The target is the alkaline-shock protein from Chloroflexia.

Target sequence: MTQAAGSVSVAPHVLNNLIALAVREVPGIARLGTSPRARSRLRGDGIALAIGADGVNADCYLVALPDTNLVDLGIAVQATVAAVIRELAGMVVREVNVYIQDVEAANA

Starting minibinder sequence: NPLDDLMYRADTMSKLTDELLEKLLEQVKRAKEKLPGFEITAEEVVDEDGIRWLRTERVKKEQ

The two are predicted to dock like this:
Amino acid sequence: MTQAAGSVSVAPHVLNNLIALAVREVPGIARLGTSPRARSRLRGDGIALAIGADGVNADCYLVALPDTNLVDLGIAVQATVAAVIRELAGMVVREVNVYIQDVEAANA
Amino acid sequence: NPLDDLMYRADTMSKLTDELLEKLLEQVKRAKEKLPGFEITAEEVVDEDGIRWLRTERVKKEQ
């Protein structure tokens, strides 16, 4: 009953930081990448948010660790980001797009 | 379910080789097996700068 008690007003840069922290914890991520287009850009490398009346679009740019299942990684990141937006910010999620910009080279 | 309606895209970067593409397509095949309620598609796309990506999309199958 007290869980997720209605809407919470969260500043956009706080939401960006929460998403970035959560994404970094997903297994298989080496680091956040860099958004090539930051139209509604918020501070925070690799996470671009567009917050509108209808909900949030999130574009996530990342670099994966070697030997990572990239399709599974993308799905996990998408679910993680959606959960942060809904559960911590109380907002509607419209889209979560994941861009795997690179895979780290294994040190050989 | 909210996650069921999300459009998923995962792109890989300009060093998409035939070897990496082959691995990614196998991963898509395994994802289809793990997520039978979704239609998962993959296609190679080239962006405006000539960089090759594999785009995967996940769409709920309910109709």

All structures and binding outcomes described here are computed, and none has been measured.

## Variant 1: Q27→Y

Binder Q27, in the first helix, lies against target N69 and V71 and hydrogen-bonds to the backbone of target L70. The Q27→Y form of the binder is predicted to grip the target less tightly than the starting design, which remains the current lead. The variant cannot be placed reliably on the target. The bulky tyrosine ring probably cannot reproduce the fit and hydrogen bonding of the glutamine amide.

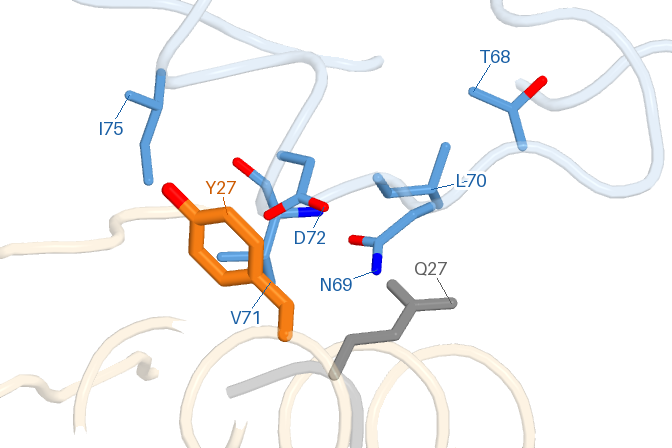
Q27→Y is overlaid on the earlier design's pose, with the old side chain in gray, the new one in orange and target residues, including N69, L70 and V71, in blue. Here and below, any dashes link polar atoms that lie close in one sampled model; the text counts only contacts that most of the models share.

## Variant 2: S14→V

Binder S14, in the first strand, makes no consistent contact with the target. Changing it to valine is predicted to enhance binding greatly, and this variant becomes the current lead. V14 rests against target L70 and I100, while binder D11 and T12 gain hydrogen bonds to target Q78 and T12 meets target V98. Valine favors strand geometry and is nonpolar, so it likely covers this hydrophobic patch and steadies the neighboring strand residues.

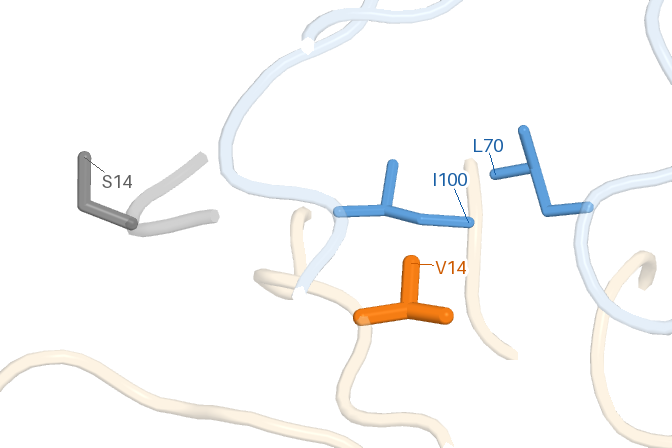
S14→V is shown beside target L70 and I100, with the old binder overlaid on the new pose.

## Variant 3: Q27→L

In the current lead, binder Q27 touches target N69 and V71 and hydrogen-bonds to the backbone of L70 and V71. Q27→L is a large loss for predicted binding and is not kept. No dependable bound arrangement emerges for this variant. Leucine is close to glutamine in size but has no polar side-chain group, which suggests that the hydrogen bonds matter more than filling the space.

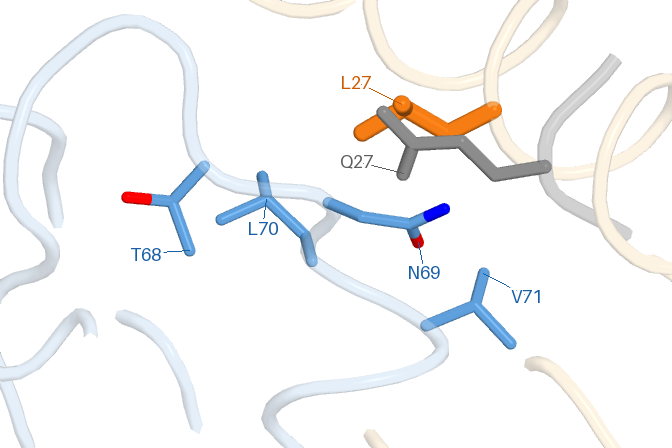
Q27→L is shown with target T68, N69, L70 and V71.

## Variant 4: L6→M

Binder L6 sits in the loop before the first strand and has no persistent target contact. The L6→M variant is computed to bind about as strongly as the current lead, so leucine stays. Methionine likewise finds no steady partner, although binder D11 picks up a contact with target N97. This side chain appears to contribute little to the interface.

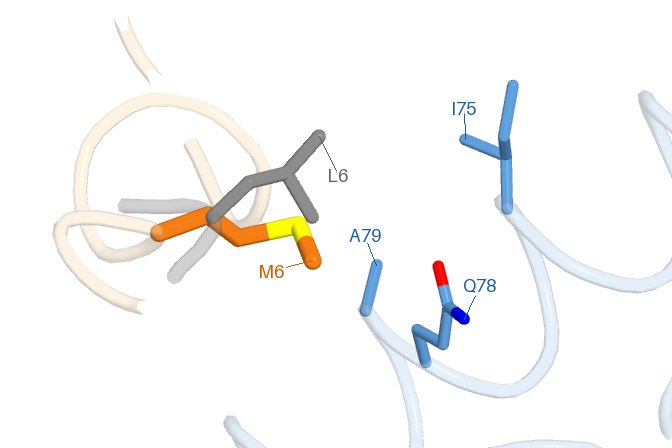
L6→M is shown with target I75, Q78 and A79.

## Variant 5: K15→H

Binder K15, in the first strand, pairs its backbone with that of target I100 and leans on target Q101. The K15→H form is expected to hold the target less tightly and is set aside. Histidine preserves both interactions and adds a hydrogen bond to the Q101 backbone, so the contacts do not explain the decline.

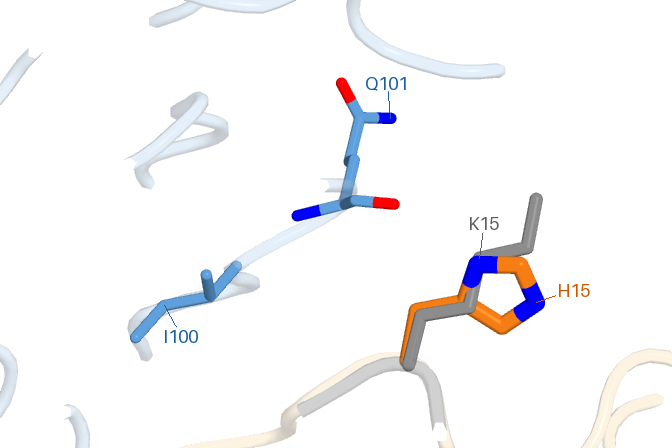
K15→H is shown next to target I100 and Q101.

## Variant 6: M7→D

Binder M7, in the loop before the first strand, rests on target V93 and R94. The prediction for M7→D is enhanced binding, and the change joins S14→V in the current lead. D7 forms a salt bridge with target R86. Its neighbor, binder Y8, gains contacts with target A82 and R86 and a hydrogen bond to the backbone of target Q78. An acidic residue near the arginine may suit this loop better than methionine and help Y8 settle against the target helix.

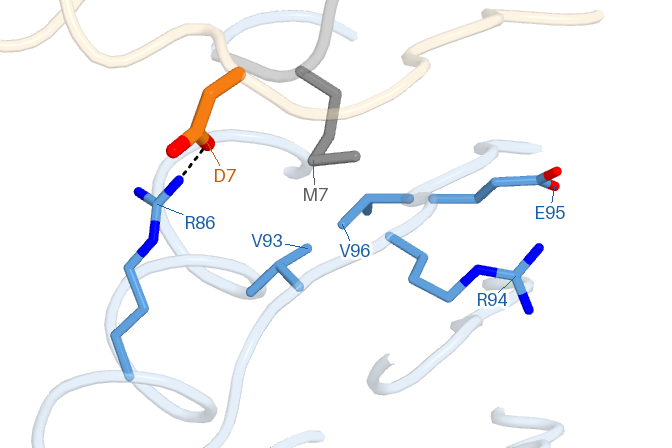
M7→D is shown with target residues including R86, V93 and R94.

## Variant 7: T12→I

Binder T12, in the first strand, contacts target G74 and V98 and hydrogen-bonds to target Q78. T12→I is roughly neutral for modelled binding and is not adopted. Isoleucine lies against target G74, I75 and Q78. Binder A10 trades its packing against Q78 for a hydrogen bond from its backbone, and binder Y8 loses its bond to that residue. The new nonpolar contact plausibly offsets the lost interactions.

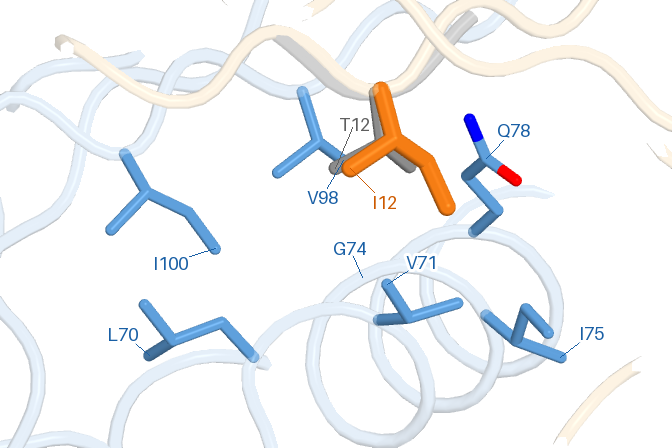
T12→I is shown among target residues including G74, I75, Q78 and V98.

## Variant 8: D11→T

Binder D11, in the first strand, uses its backbone to hydrogen-bond to target Q78 and N97 and to pair with target V98. The D11→T variant is predicted to bind more strongly than the current lead and replaces it. T11 keeps the Q78 and V98 bonds, loses the one to N97 and pairs with the backbone of target V96, while binder T12 reaches target I100. Since T11 binds through its backbone, the gain probably reflects threonine's greater preference for a strand conformation.

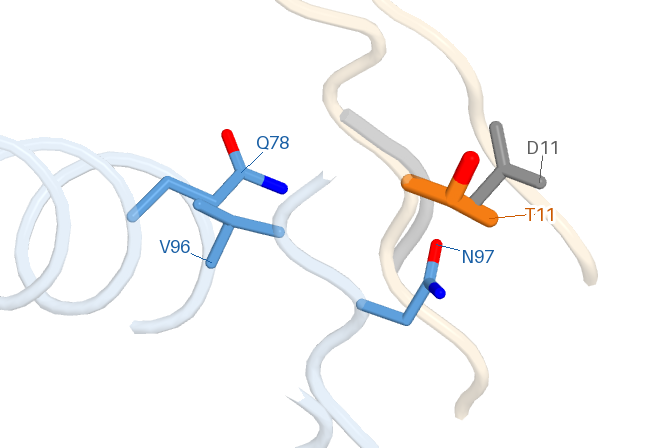
D11→T is shown with target Q78, V96 and N97.

## Variant 9: M13→E

Binder M13, in the first strand, pairs with the backbone of target V98 and I100 and lies against target Y99. In the prediction, the M13→E form grips the target about as tightly, and the current lead stands. Glutamate retains all these contacts, while binder T11 gains a hydrogen bond to target N97 and binder W53 touches target Q101. The backbone seems to do most of the work here, with either long side chain able to rest on Y99.

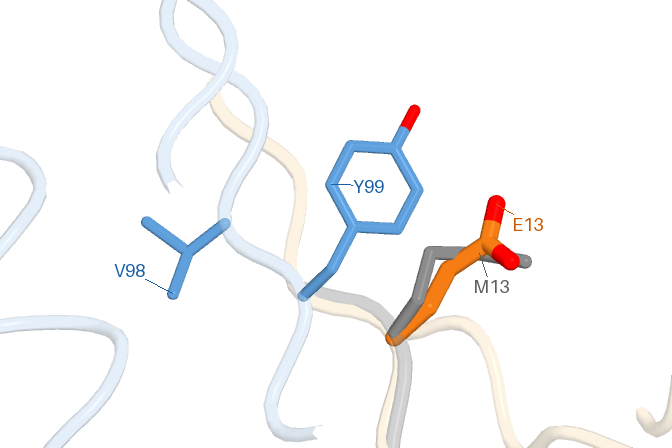
M13→E is shown beside target V98 and Y99.

## Variant 10: Y8→L

From its loop, binder Y8 contacts target A82, R86, V93, R94 and V96 and hydrogen-bonds to the backbone of target Q78. Y8→L is predicted to reduce binding sharply and is dropped. Leucine reaches only V93. Binder D5 also loses its backbone bond to R86, and binder R9 loses its pairing with R94 and its contact with target E95. The tyrosine likely anchors this segment between the target's helix and strand, a role for which leucine lacks both the reach and the hydroxyl.

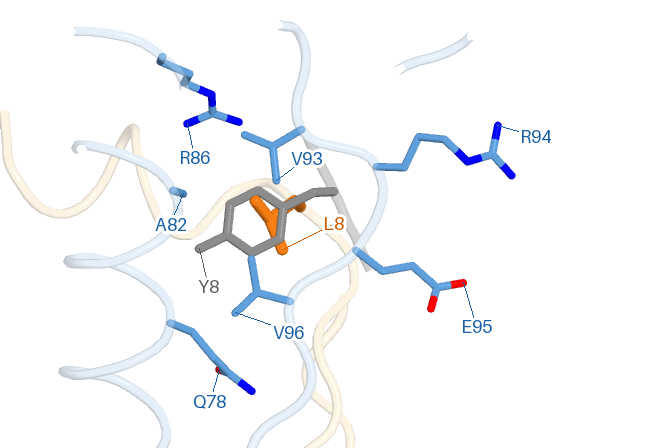
Y8→L is shown among target residues including Q78, A82, R86 and V93.

## Variant 11: T12→V

Binder T12 now touches target G74, V98 and I100 and still hydrogen-bonds to target Q78. T12→V is computed to be essentially binding-neutral, so threonine remains. Valine keeps only the G74 contact, and binder A10 no longer rests on Q78. Together with the isoleucine result, this suggests that a β-branched, strand-favoring residue suffices and the hydroxyl is dispensable.

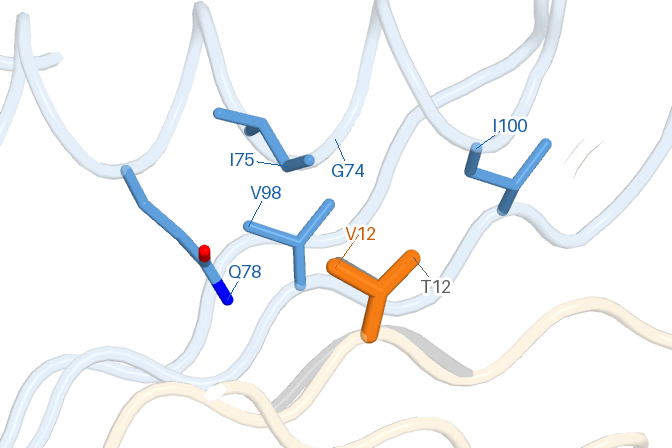
T12→V is shown with target G74, I75, Q78, V98 and I100.

## Variant 12: D7→E

Binder loop residue D7 forms a salt bridge with target R86. The D7→E variant is expected to bind about as strongly as the current lead and is not carried forward. Glutamate only grazes target R86 and V93, and the backbone of binder D5 loses its bond to R86. The advantage over methionine may therefore come from a polar, negatively charged side chain in this area more than from a precise salt bridge.

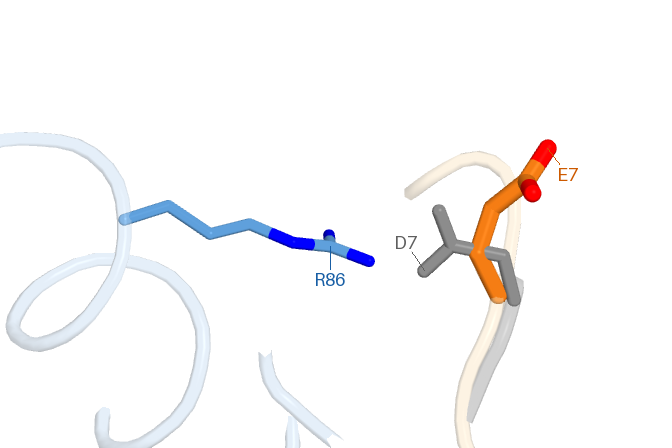
D7→E is shown near target R86.

## Variant 13: R58→H

Binder R58, in the third strand, lies against target I75 and hydrogen-bonds to target Q78. The R58→H form has a looser predicted grip on the target, so arginine is retained. Histidine keeps the I75 contact, but neither it nor binder Y8 bonds to Q78. New contacts from binder P2 to target I75 and from binder T11 to target N97 do not make up the difference. Histidine is probably too short to hydrogen-bond to Q78 from this strand.

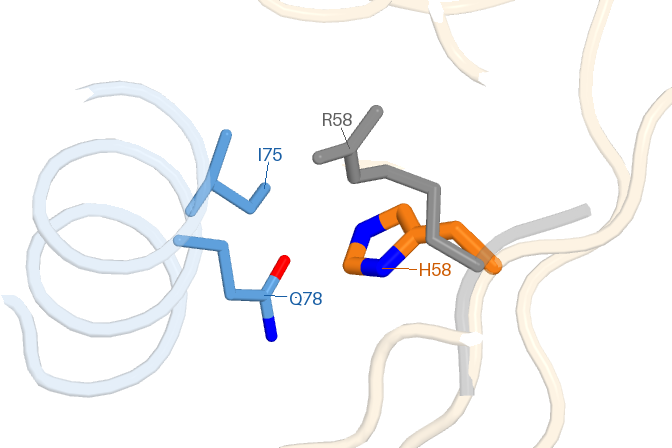
R58→H is shown with target I75 and Q78.

## Variant 14: R9→A

Binder R9, at the start of the first strand, pairs with the backbone of target R94 and V96 and touches target E95. R9→A is predicted to do little to binding, leaving the current lead in place. Alanine maintains the same contacts, although binder T12 loses touch with target I100. This position apparently works mainly through its backbone and needs neither the length nor the charge of arginine.

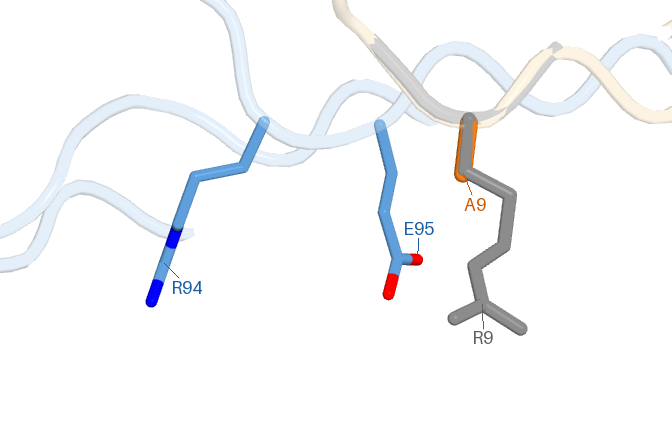
R9→A is shown beside target R94 and E95.

## Variant 15: Q27→I

Binder Q27 still reaches from its helix to target N69 and V71 and bonds to the backbone of L70 and V71. Q27→I is a large loss for computed binding and is not kept. Isoleucine touches only V71 and makes none of those hydrogen bonds. As with tyrosine and leucine, the likely cause is the absence of an amide placed to satisfy the backbone groups at the start of the target helix.

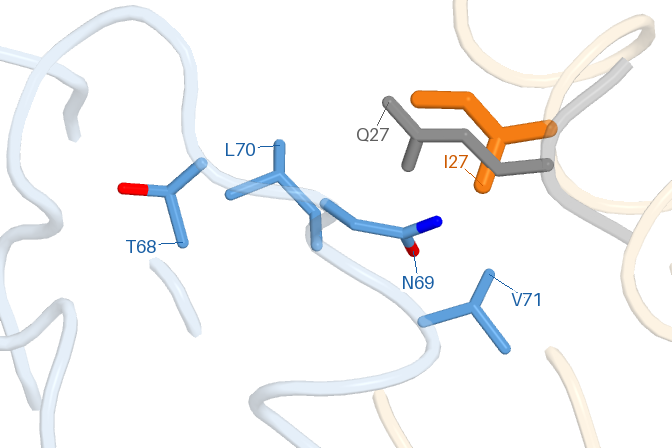
Q27→I is shown alongside target T68, N69, L70 and V71.

## Variant 16: K34→N

Binder K34, in the first helix, forms a salt bridge with target D72. The K34→N variant is modelled as binding about as strongly as the current lead, so lysine stays. Asparagine has no stable target contact, while a salt bridge appears between binder E48 and target R37. Either the original charge pair contributes little or the new one compensates for it.

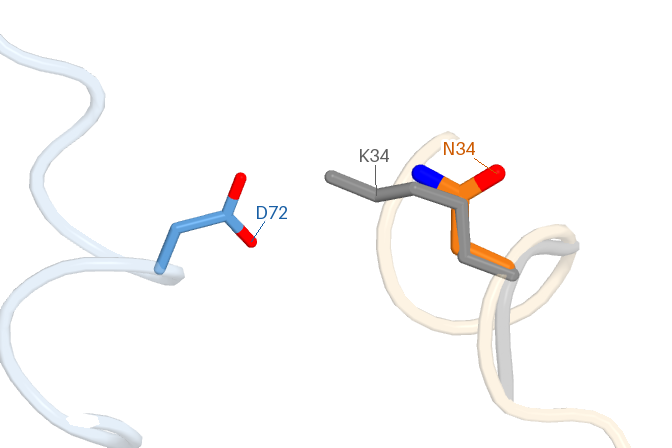
K34→N is shown with target D72.

## Final design

The best design overall carries M7→D/D11→T/S14→V. It is predicted to bind far more strongly than the starting design, and its interface is modelled with confidence.

Final sequence: NPLDDLDYRATTMVKLTDELLEKLLEQVKRAKEKLPGFEITAEEVVDEDGIRWLRTERVKKEQ

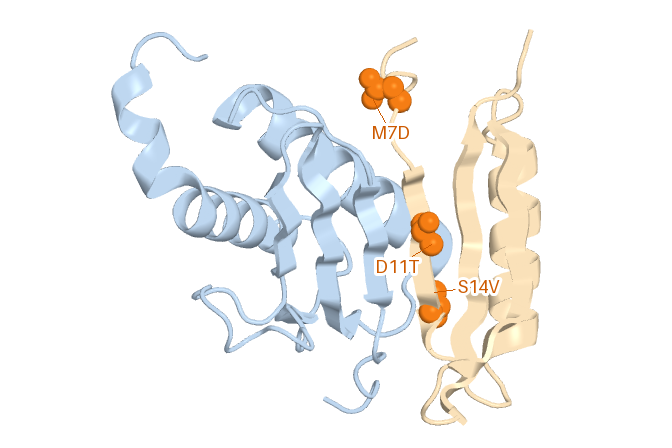
The whole final complex is shown with the target in pale blue, the binder in pale orange and the side chains that differ from the start as orange spheres.

## What the target favors in a binder

The predictions favor a binder strand, residues 9 to 15, that pairs with the target backbone from R94 to I100. Within it, they favor strand-forming threonine over aspartate at position 11, and hydrophobic valine at position 14 to cover target L70 and I100. Lysine is preferred to histidine at position 15, for reasons that are unclear.

Around this strand, the favored binder side chains are tyrosine at position 8, spanning the target's helix and strand; glutamine at position 27, bonding to the backbone of target L70 and V71; and a long hydrogen-bond donor, arginine, at position 58, reaching target Q78. An acidic residue suits binder position 7, near target R86. Binder positions 6, 9, 12, 13 and 34 tolerate the individual changes tried.

The predictions argue most strongly against serine at binder position 14, leucine at position 8, and nonpolar replacements for the amide at position 27.